# Reshaping a minibinder for an Acinetobacter DUF2845 protein

Our target was the DUF2845 domain-containing protein from Acinetobacter.

The target sequence: MKKLFLVCLLCVSTFAAATEVRSIRTSNDFVEIGSSKDSVYQKLGKPNSVNHYVLKDRAGWSHAATDLSYKVDNENYIVTIVNGSVYKIEWVR

The starting minibinder: SRIERKMERIKKLVKGMPEMFQDMMEVMEESFEKVKNSEKAQKIEKPIDKFLEKLENNPKPSKKMNDAGMRLLQAIFSIADSQ

Structure prediction before any mutation:
Amino acid sequence: MKKLFLVCLLCVSTFAAATEVRSIRTSNDFVEIGSSKDSVYQKLGKPNSVNHYVLKDRAGWSHAATDLSYKVDNENYIVTIVNGSVYKIEWVR
Amino acid sequence: SRIERKMERIKKLVKGMPEMFQDMMEVMEESFEKVKNSEKAQKIEKPIDKFLEKLENNPKPSKKMNDAGMRLLQAIFSIADSQ
Repeated sequence: MKKLFLVCLLCVSTFAAATEVRSIRTSNDFVEIGSSKDSVYQKLGKPNSVNHYVLKDRAGWSHAATDLSYKVDNENYIVTIVNGSVYKIEWVR
Repeated sequence: SRIERKMERIKKLVKGMPEMFQDMMEVMEESFEKVKNSEKAQKIEKPIDKFLEKLENNPKPSKKMNDAGMRLLQAIFSIADSQ
């Protein structure tokens, strides 16, 4: 029983899905791929969390990446900033 | 401090580099300010010296220079995460 419950917890963790989206809609505007970092903070405010890491591109160059976590209208999003602008937006179920 | 002087030297040398290095330096400076007074800050001196060596000895950006900068960043992130 305990081992089956633990396996179920791990399976739920590995099946947590993030869906790439093009934008996050706000009441007056939206944040989209290519938006500047400053625009994200202006439109969405302070993120719930910030995570820095290194991201490798297809050409093999490494870039500093920053994941900004937001909750907008009870939906969870991760906005990834690379080179000062939005590289990717993910909707997290 | 010696580490702070070396970081300022890096900043000066990077000014002549492409925008991707400017973006790297922005994150690096922000992250360094959070850890520069940490008792673990001496752990980044070796990565600093390696990045300085690449910058001082190479007139052009390279993947090895990029790698050295990123290893310094990862060392800084490691200290920040441990606090």

Every structure and binding outcome I describe was computed, not measured.

## Helix 2 and the target's Asn83 loop

Let's begin with F32Y, in the binder's helix 2, where Phe32 had no steady contact with the target. In this mutant, predicted binding was preserved. The tyrosine made no steady contact either, so its extra hydroxyl probably had little to act on. The starting sequence remained the best design so far.

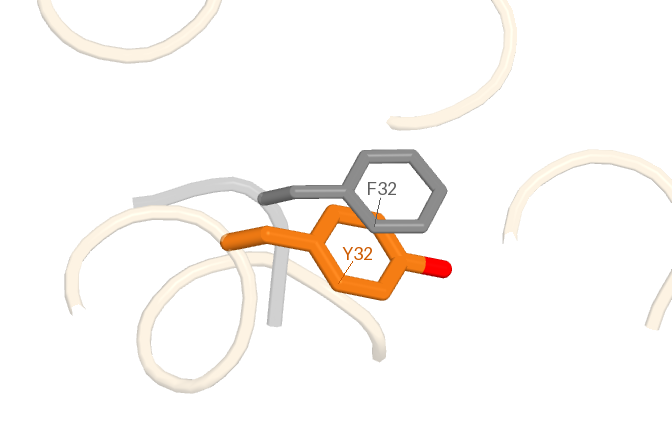
F32Y, with the old side chain in gray and the new one in orange; target residues, blue in close-ups, are too distant to be drawn here. Only one of the repeated predictions is pictured each time, with dashes for its possible hydrogen bonds; the text goes by what most predictions agree on, which may be fewer bonds.

On the same helix came D23S. The binder's Asp23 rested against Asn83, in a loop of the target. The thing to know about D23S is that it strengthened the predicted interaction. Serine kept the contact with Asn83, while farther along, the binder's Glu30 lost its salt bridge to the target's Lys37. Perhaps a small neutral side chain was easier to tuck against that loop than a carboxylate, which is costly to pull out of water. This mutant became the best design so far, and Ser23 was carried forward.

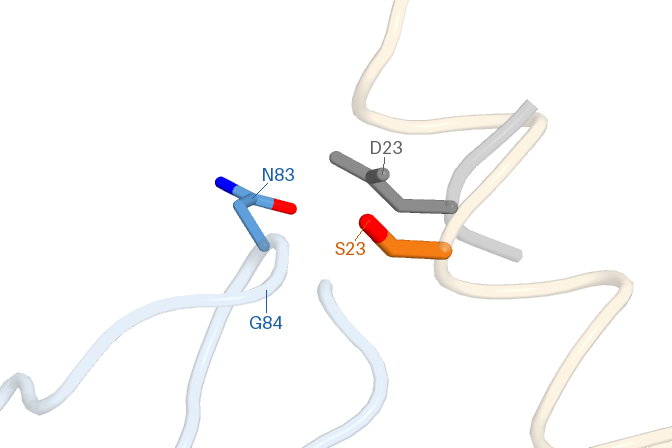
D23S beside the target's Asn83 and Gly84.

Now take S23I/M70T. The binder's Ser23 touched the target's Asn83, and its Met70, in helix 4, lay across the target's Val54, Ser62 and His63. With both swaps applied, binding was predicted to be maintained. Isoleucine still met Asn83, and threonine kept Val54 and Ser62 but let go of His63. Both positions seemed to allow some variety, although one swap could have offset the other. Neither was kept.

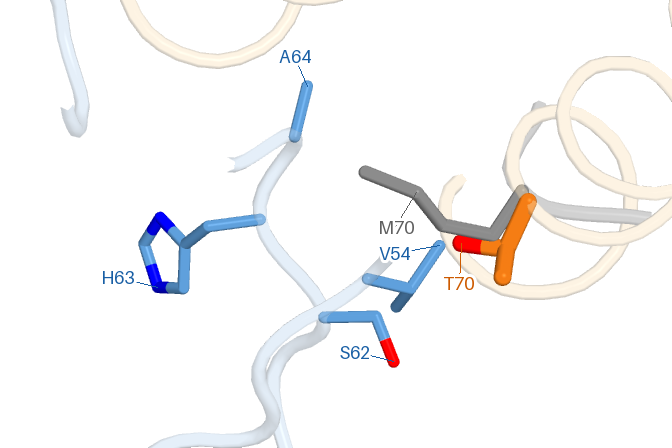
M70T with the target's Val54, Ser62, His63 and Ala64.

## Helix 4 along the target's strands

What about N66Y? The binder's Asn66 sat against the target's Trp61 and Ser62 and made a hydrogen bond to the Ser62 backbone. For this mutant, predicted binding was greatly diminished. Tyrosine preserved those local contacts, so we have to look around it. The binder's Lys63 lost its hydrogen bond to the backbone of the target's Ala59, and the binder's Met20 came off the target's His63. My reading is that the large ring shifted how the binder sat. Gains elsewhere, including the return of the salt bridge to the target's Lys37, did not compensate.

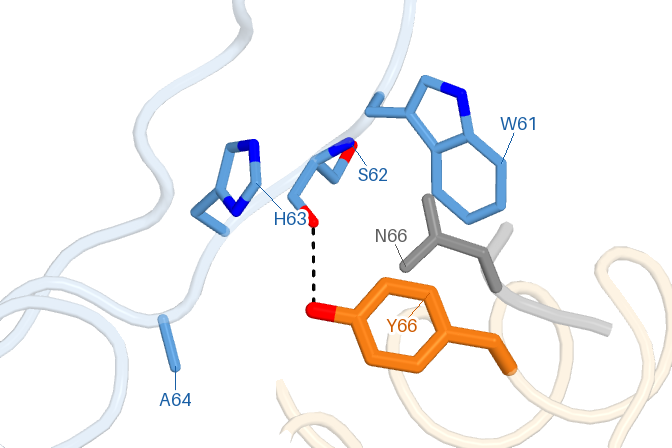
N66Y against the target's strand from Trp61 to Ala64.

K63W/F77Y changed both ends of the contact surface on helix 4. The binder's Lys63 leaned on the target's Trp61 and bonded to the Ala59 backbone, while the binder's Phe77 covered the target's His52 and Tyr53. The thing to know about this pair is that it sharply weakened the modelled interaction. Tyr77 retained the partners of the phenylalanine, and Trp63 still touched Trp61, but the backbone bond was gone. That makes me suspect the loss of lysine, though neither swap was tried alone.

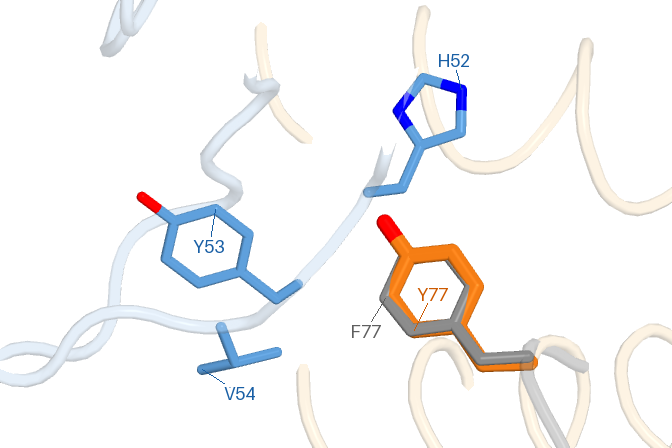
F77Y with the target's His52, Tyr53 and Val54.

Farther down helix 4 was D81N, at an aspartate with no lasting target contact. With D81N applied, computed binding was reduced. The asparagine found no partner either. The swap removed a negative charge from the binder, but the contacts did not explain the result.

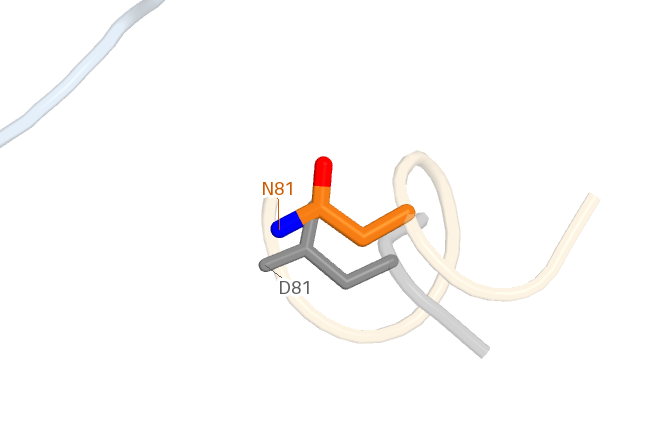
D81N, with no target residue near enough to be drawn.

## Around the target's Ser62 and Ala64

Back on helix 2, consider M24I. The binder's Met24 only grazed the target's Ala64. In this mutant, predicted binding was diminished. Isoleucine brushed the target's Ser62 and Ala64 without settling against either. It branches close to the backbone and is less flexible than methionine, so it may have fitted this space less comfortably.

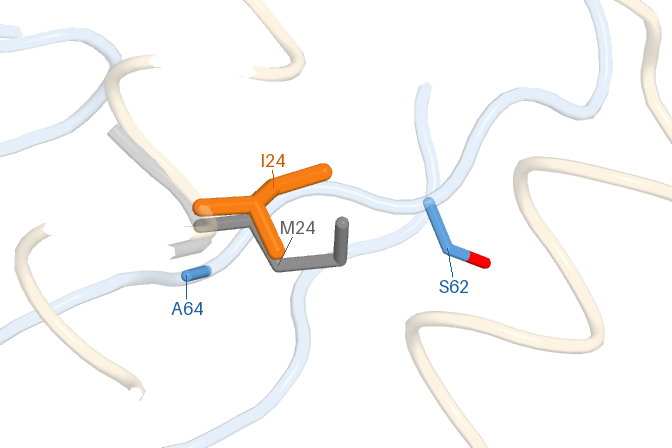
M24I near the target's Ser62 and Ala64.

M70H replaced the binder methionine that spanned the target's Val54, Ser62 and His63. The thing to know here is that the predicted interaction was left about where it had been. Histidine kept those partners and added hydrogen bonds to the target backbone at Ser62 and Ala64. The binder's Asp67 also formed a salt bridge with the target's Lys56, and its Lys63 reached the target's Gly60. Why no gain? Polar groups give up bonds to water when they pair with each other, and the trade may have been roughly even. The swap was not kept.

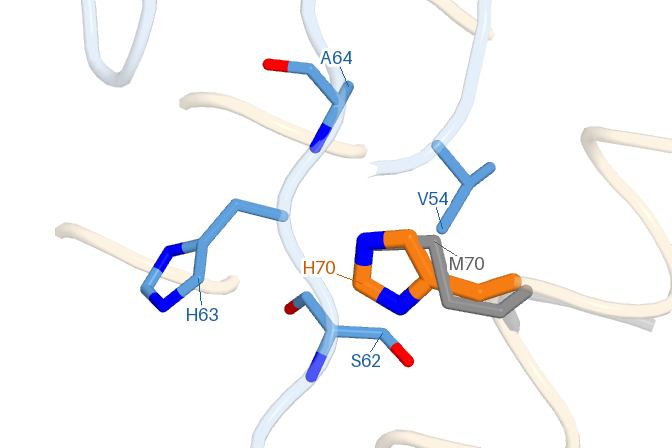
M70H among the target's Val54, Ser62, His63 and Ala64.

Then came N66H, at the binder asparagine that lay on the target's Trp61 and bonded to the Ser62 backbone. With N66H applied, binding was expected to be much reduced. Histidine made only glancing contact with Ser62 and lost the hydrogen bond. As with tyrosine, the binder's Met20 left the target's His63, and its Lys63 no longer bonded to the target's Ala59. Asparagine's compact shape apparently let these neighboring contacts form together.

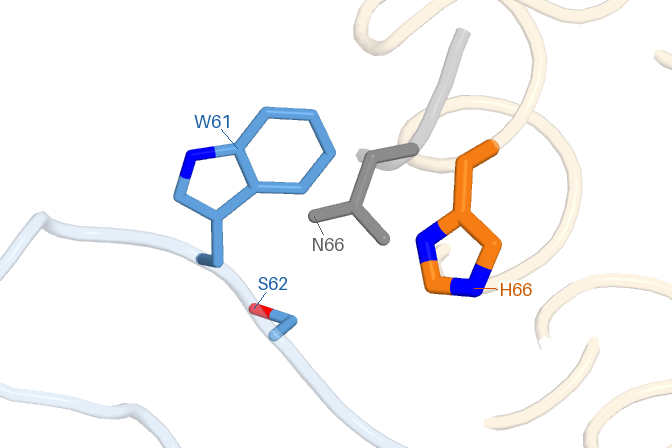
N66H beside the target's Trp61 and Ser62.

M20F/N66K changed that same asparagine along with the binder's Met20, which nestled against the target's Trp61 and His63. For this mutant, modelled binding was severely diminished. Lys66 had no steady partner, and Phe20 merely skimmed the target's Ser62, His63 and Asn83. The bond to the target's Ala59 disappeared too. The binder's Leu73 and Phe77 picked up the target's Ala64 and Val54, respectively, but that probably could not replace the hold around Trp61. I cannot divide the loss between the two swaps.

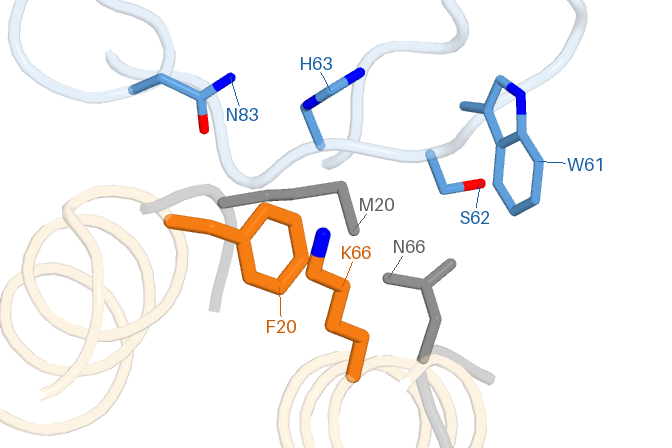
M20F/N66K with the target's Trp61, Ser62, His63 and Asn83.

In M20E/V27A, the swap at Met20 was paired with one at the binder's Val27, which touched the target's His52 and Ala64. What you should know about this pair is that it greatly weakened the predicted interaction. Glu20 made no stable contact, and Ala27 scarcely reached Ala64. The binder also lost its Ser23 contact with the target's Asn83 and its Lys63 bond to the target's Ala59. Putting a charge at one hydrophobic position while shortening another plausibly stripped helix 2 of much of its grip.

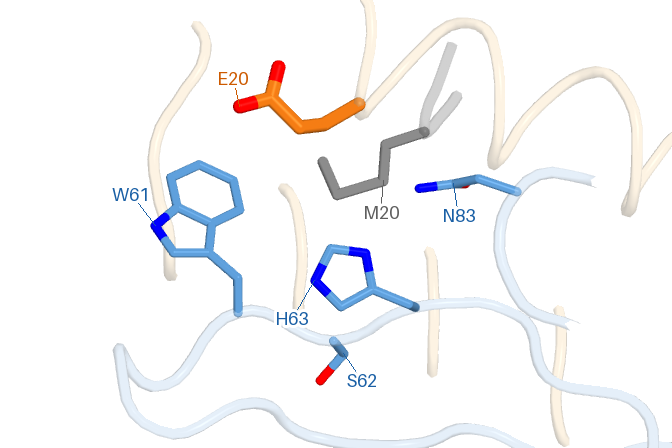
M20E with the target's Trp61, Ser62, His63 and Asn83.

## Helix 2 and the target's Lys37 and Trp61

Let's turn to E30R. In the best design so far, still the D23S mutant, the binder's Glu30 lightly touched the target's His52. With this charge reversal applied, predicted binding was reduced. Arginine placed its positive charge near the target's Lys37, so repulsion was the likely cause. Notice that a salt bridge there had been dispensable, yet the sign of the charge still seemed to matter.

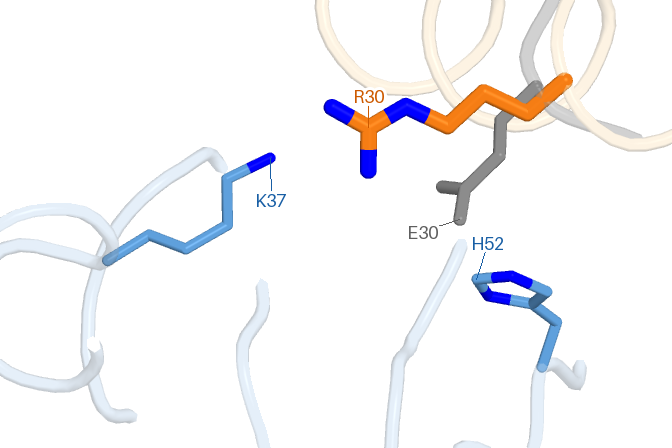
E30R near the target's Lys37 and His52.

F21M replaced a binder phenylalanine that rested on the target's Trp61. In this mutant, computed binding was diminished. Methionine did not hold a steady contact, and although the binder's Glu30 regained its salt bridge with the target's Lys37, that was not enough. A flat aromatic ring probably offered the tryptophan a better surface than a flexible chain could.

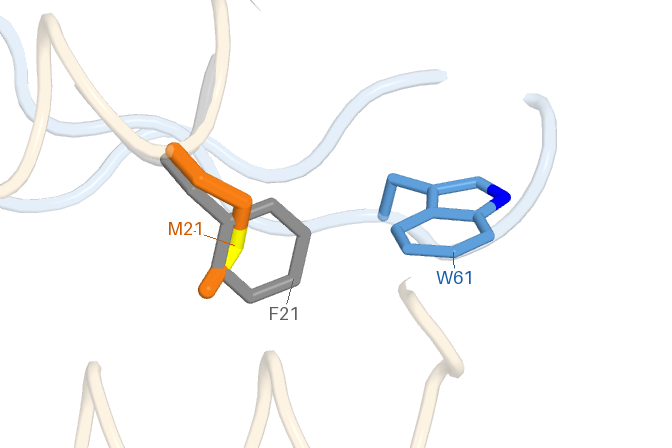
F21M beside the target's Trp61.

Now try S23Y/N66R. The binder's Ser23 met the target's Asn83, and its Asn66 met the target's Trp61 and Ser62. The thing to know about these swaps is that together they left the predicted interaction far weaker. Tyr23 spread over the target's Ala64, Ile81, Asn83 and Gly84 and hydrogen-bonded to Thr66. Arg66 even kept the bond to the Ser62 backbone. But the binder's Met20 traded the target's Trp61 and His63 for Asn83, and the bond to the target's Ala59 broke. The larger side chains may have made their own contacts at the expense of their neighbors. Given the other results at position 66, we cannot judge the tyrosine from this pair.

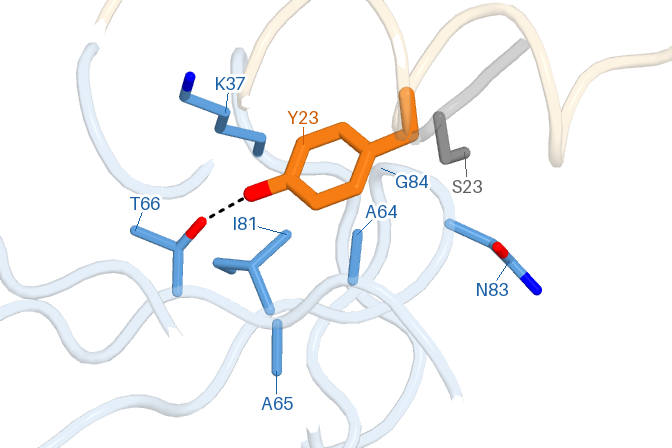
S23Y among target residues including Ala64, Thr66, Ile81, Asn83 and Gly84.

## The target's Val54 and the surrounding surface

Over on helix 4, Q74I changed a binder glutamine lying against the target's Val54. With Q74I applied, binding was expected to be maintained. Isoleucine touched the same valine, which suggests that either side chain supplied enough surface and that extra hydrophobicity bought little. Gln74 stayed.

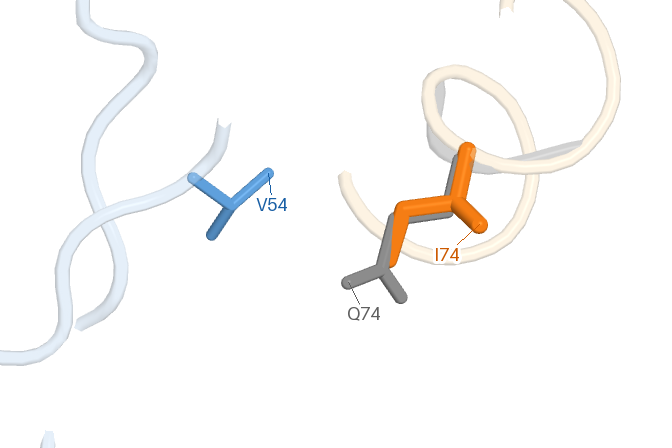
Q74I next to the target's Val54.

M20Q was a single swap of the binder methionine that contacted the target's Trp61 and His63. For this mutant, predicted binding was diminished. Glutamine kept both partners and added a hydrogen bond to the target's Ser62 backbone. Meanwhile the binder's Lys63 gained contact with the target's Gly60 and lost its bond to Ala59. Taken with the phenylalanine and glutamate mutants, this suggested that position 20 suited a side chain both flexible and nonpolar.

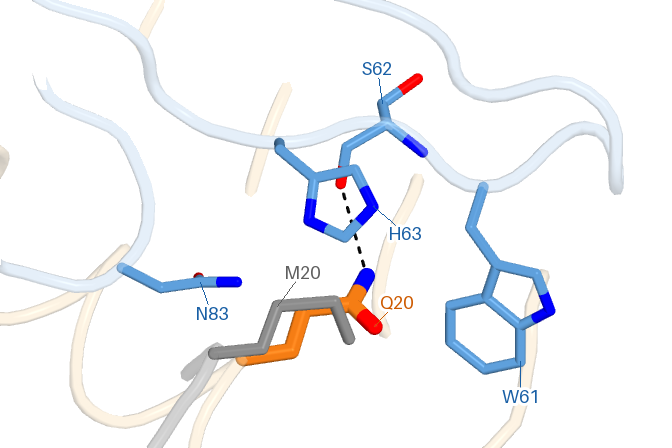
M20Q with the target's Trp61, Ser62, His63 and Asn83.

M70Q made the same chemical change on helix 4, where the binder's Met70 lay over the target's Val54, Ser62 and His63. The thing to know about M70Q is that it strengthened the modelled interaction. Glutamine held on to Val54 and Ser62 and released His63, and the binder's Lys63 gained the target's Gly60 while keeping its backbone bond. A flexible amide may have suited this partly polar spot. Still, threonine had touched the same residues in a double mutant with no gain, so the contacts did not fully explain it. The best design so far now carried D23S/M70Q.

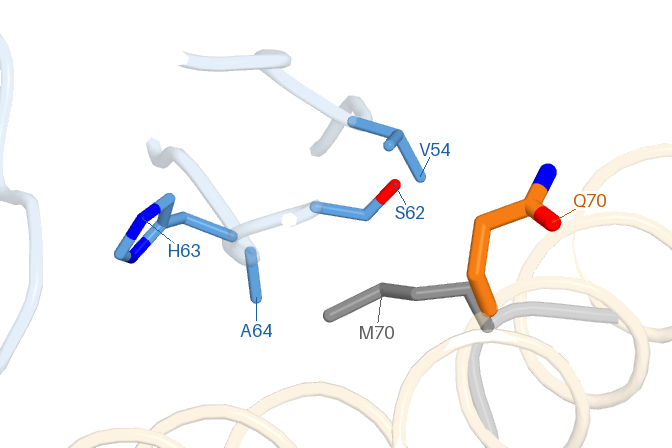
M70Q with the target's Val54, Ser62, His63 and Ala64.

E39P fell in a binder loop, where Glu39 had no regular contact with the target. With E39P applied, predicted binding was maintained. Proline made no such contact either, and the loop presumably accommodated its rigid backbone. The swap was not carried forward.

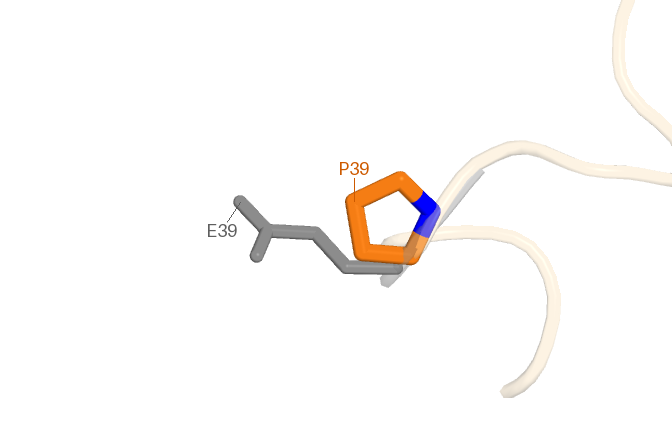
E39P, with no target residue close enough to appear.

E19K/F77L involved both contacting helices. The binder's Glu19 just brushed the target's Asn83 and Gly84, and its Phe77 sat on the target's His52 and Tyr53. In this mutant, predicted binding was enhanced. Lys19 settled against Asn83, while Leu77 kept only His52. Between them, the binder's Met24 now pressed on the target's His63 and Ala64, and its Leu73 also reached Ala64. The pair may have let the middle of the interface sit more snugly, though neither swap can claim the credit alone. Both were kept.

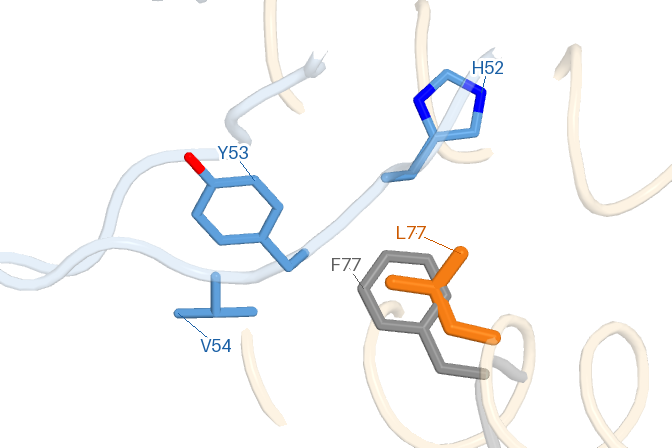
F77L with the target's His52, Tyr53 and Val54.

## The interface as a whole

The best design overall carried E19K/D23S/M70Q/F77L. It was predicted to bind far better than the starting design, and its interface was modelled with confidence.

Its sequence: SRIERKMERIKKLVKGMPKMFQSMMEVMEESFEKVKNSEKAQKIEKPIDKFLEKLENNPKPSKKMNDAGQRLLQAILSIADSQ

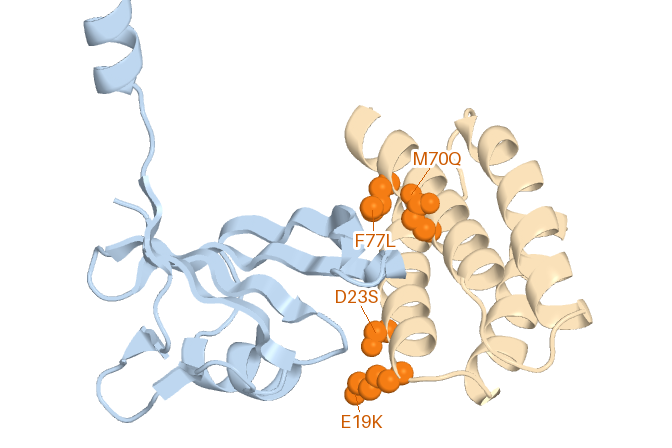
The whole final complex, with the target in pale blue, the binder in pale orange and the side chains changed by E19K/D23S/M70Q/F77L as orange spheres.

So what did this target want? Above all, the predictions favored a close fit around its strand from Trp61 to Ala64. On the binder, that meant a compact asparagine at 66, bonded to the target's Ser62 backbone, and a lysine at 63, bonded to the target's Ala59 backbone. Every mutant with a large predicted loss lacked that lysine bond. The predictions also favored flexible, nonpolar methionines at binder positions 20 and 24, and an aromatic ring at 21.

Around that core, the binder's Val27, Leu73 and Leu77 supplied hydrophobic cover for the target's His52, Val54 and Ala64. Facing the target's Asn83, neutral serine was favored over aspartate at binder position 23, while lysine at 19 was supported only together with leucine at 77. Binder position 70 accepted several side chains and did best with glutamine, and 74 took glutamine or isoleucine about equally.

As for what to avoid, the predictions argued against rings or long charged side chains at binder position 66, polar replacements at 20, and a positive charge at 30, near the target's Lys37. They also favored leaving the binder's Asp81 alone, for no visible reason. And they did not reward new contacts that came at the cost of the arrangement around the target's Trp61.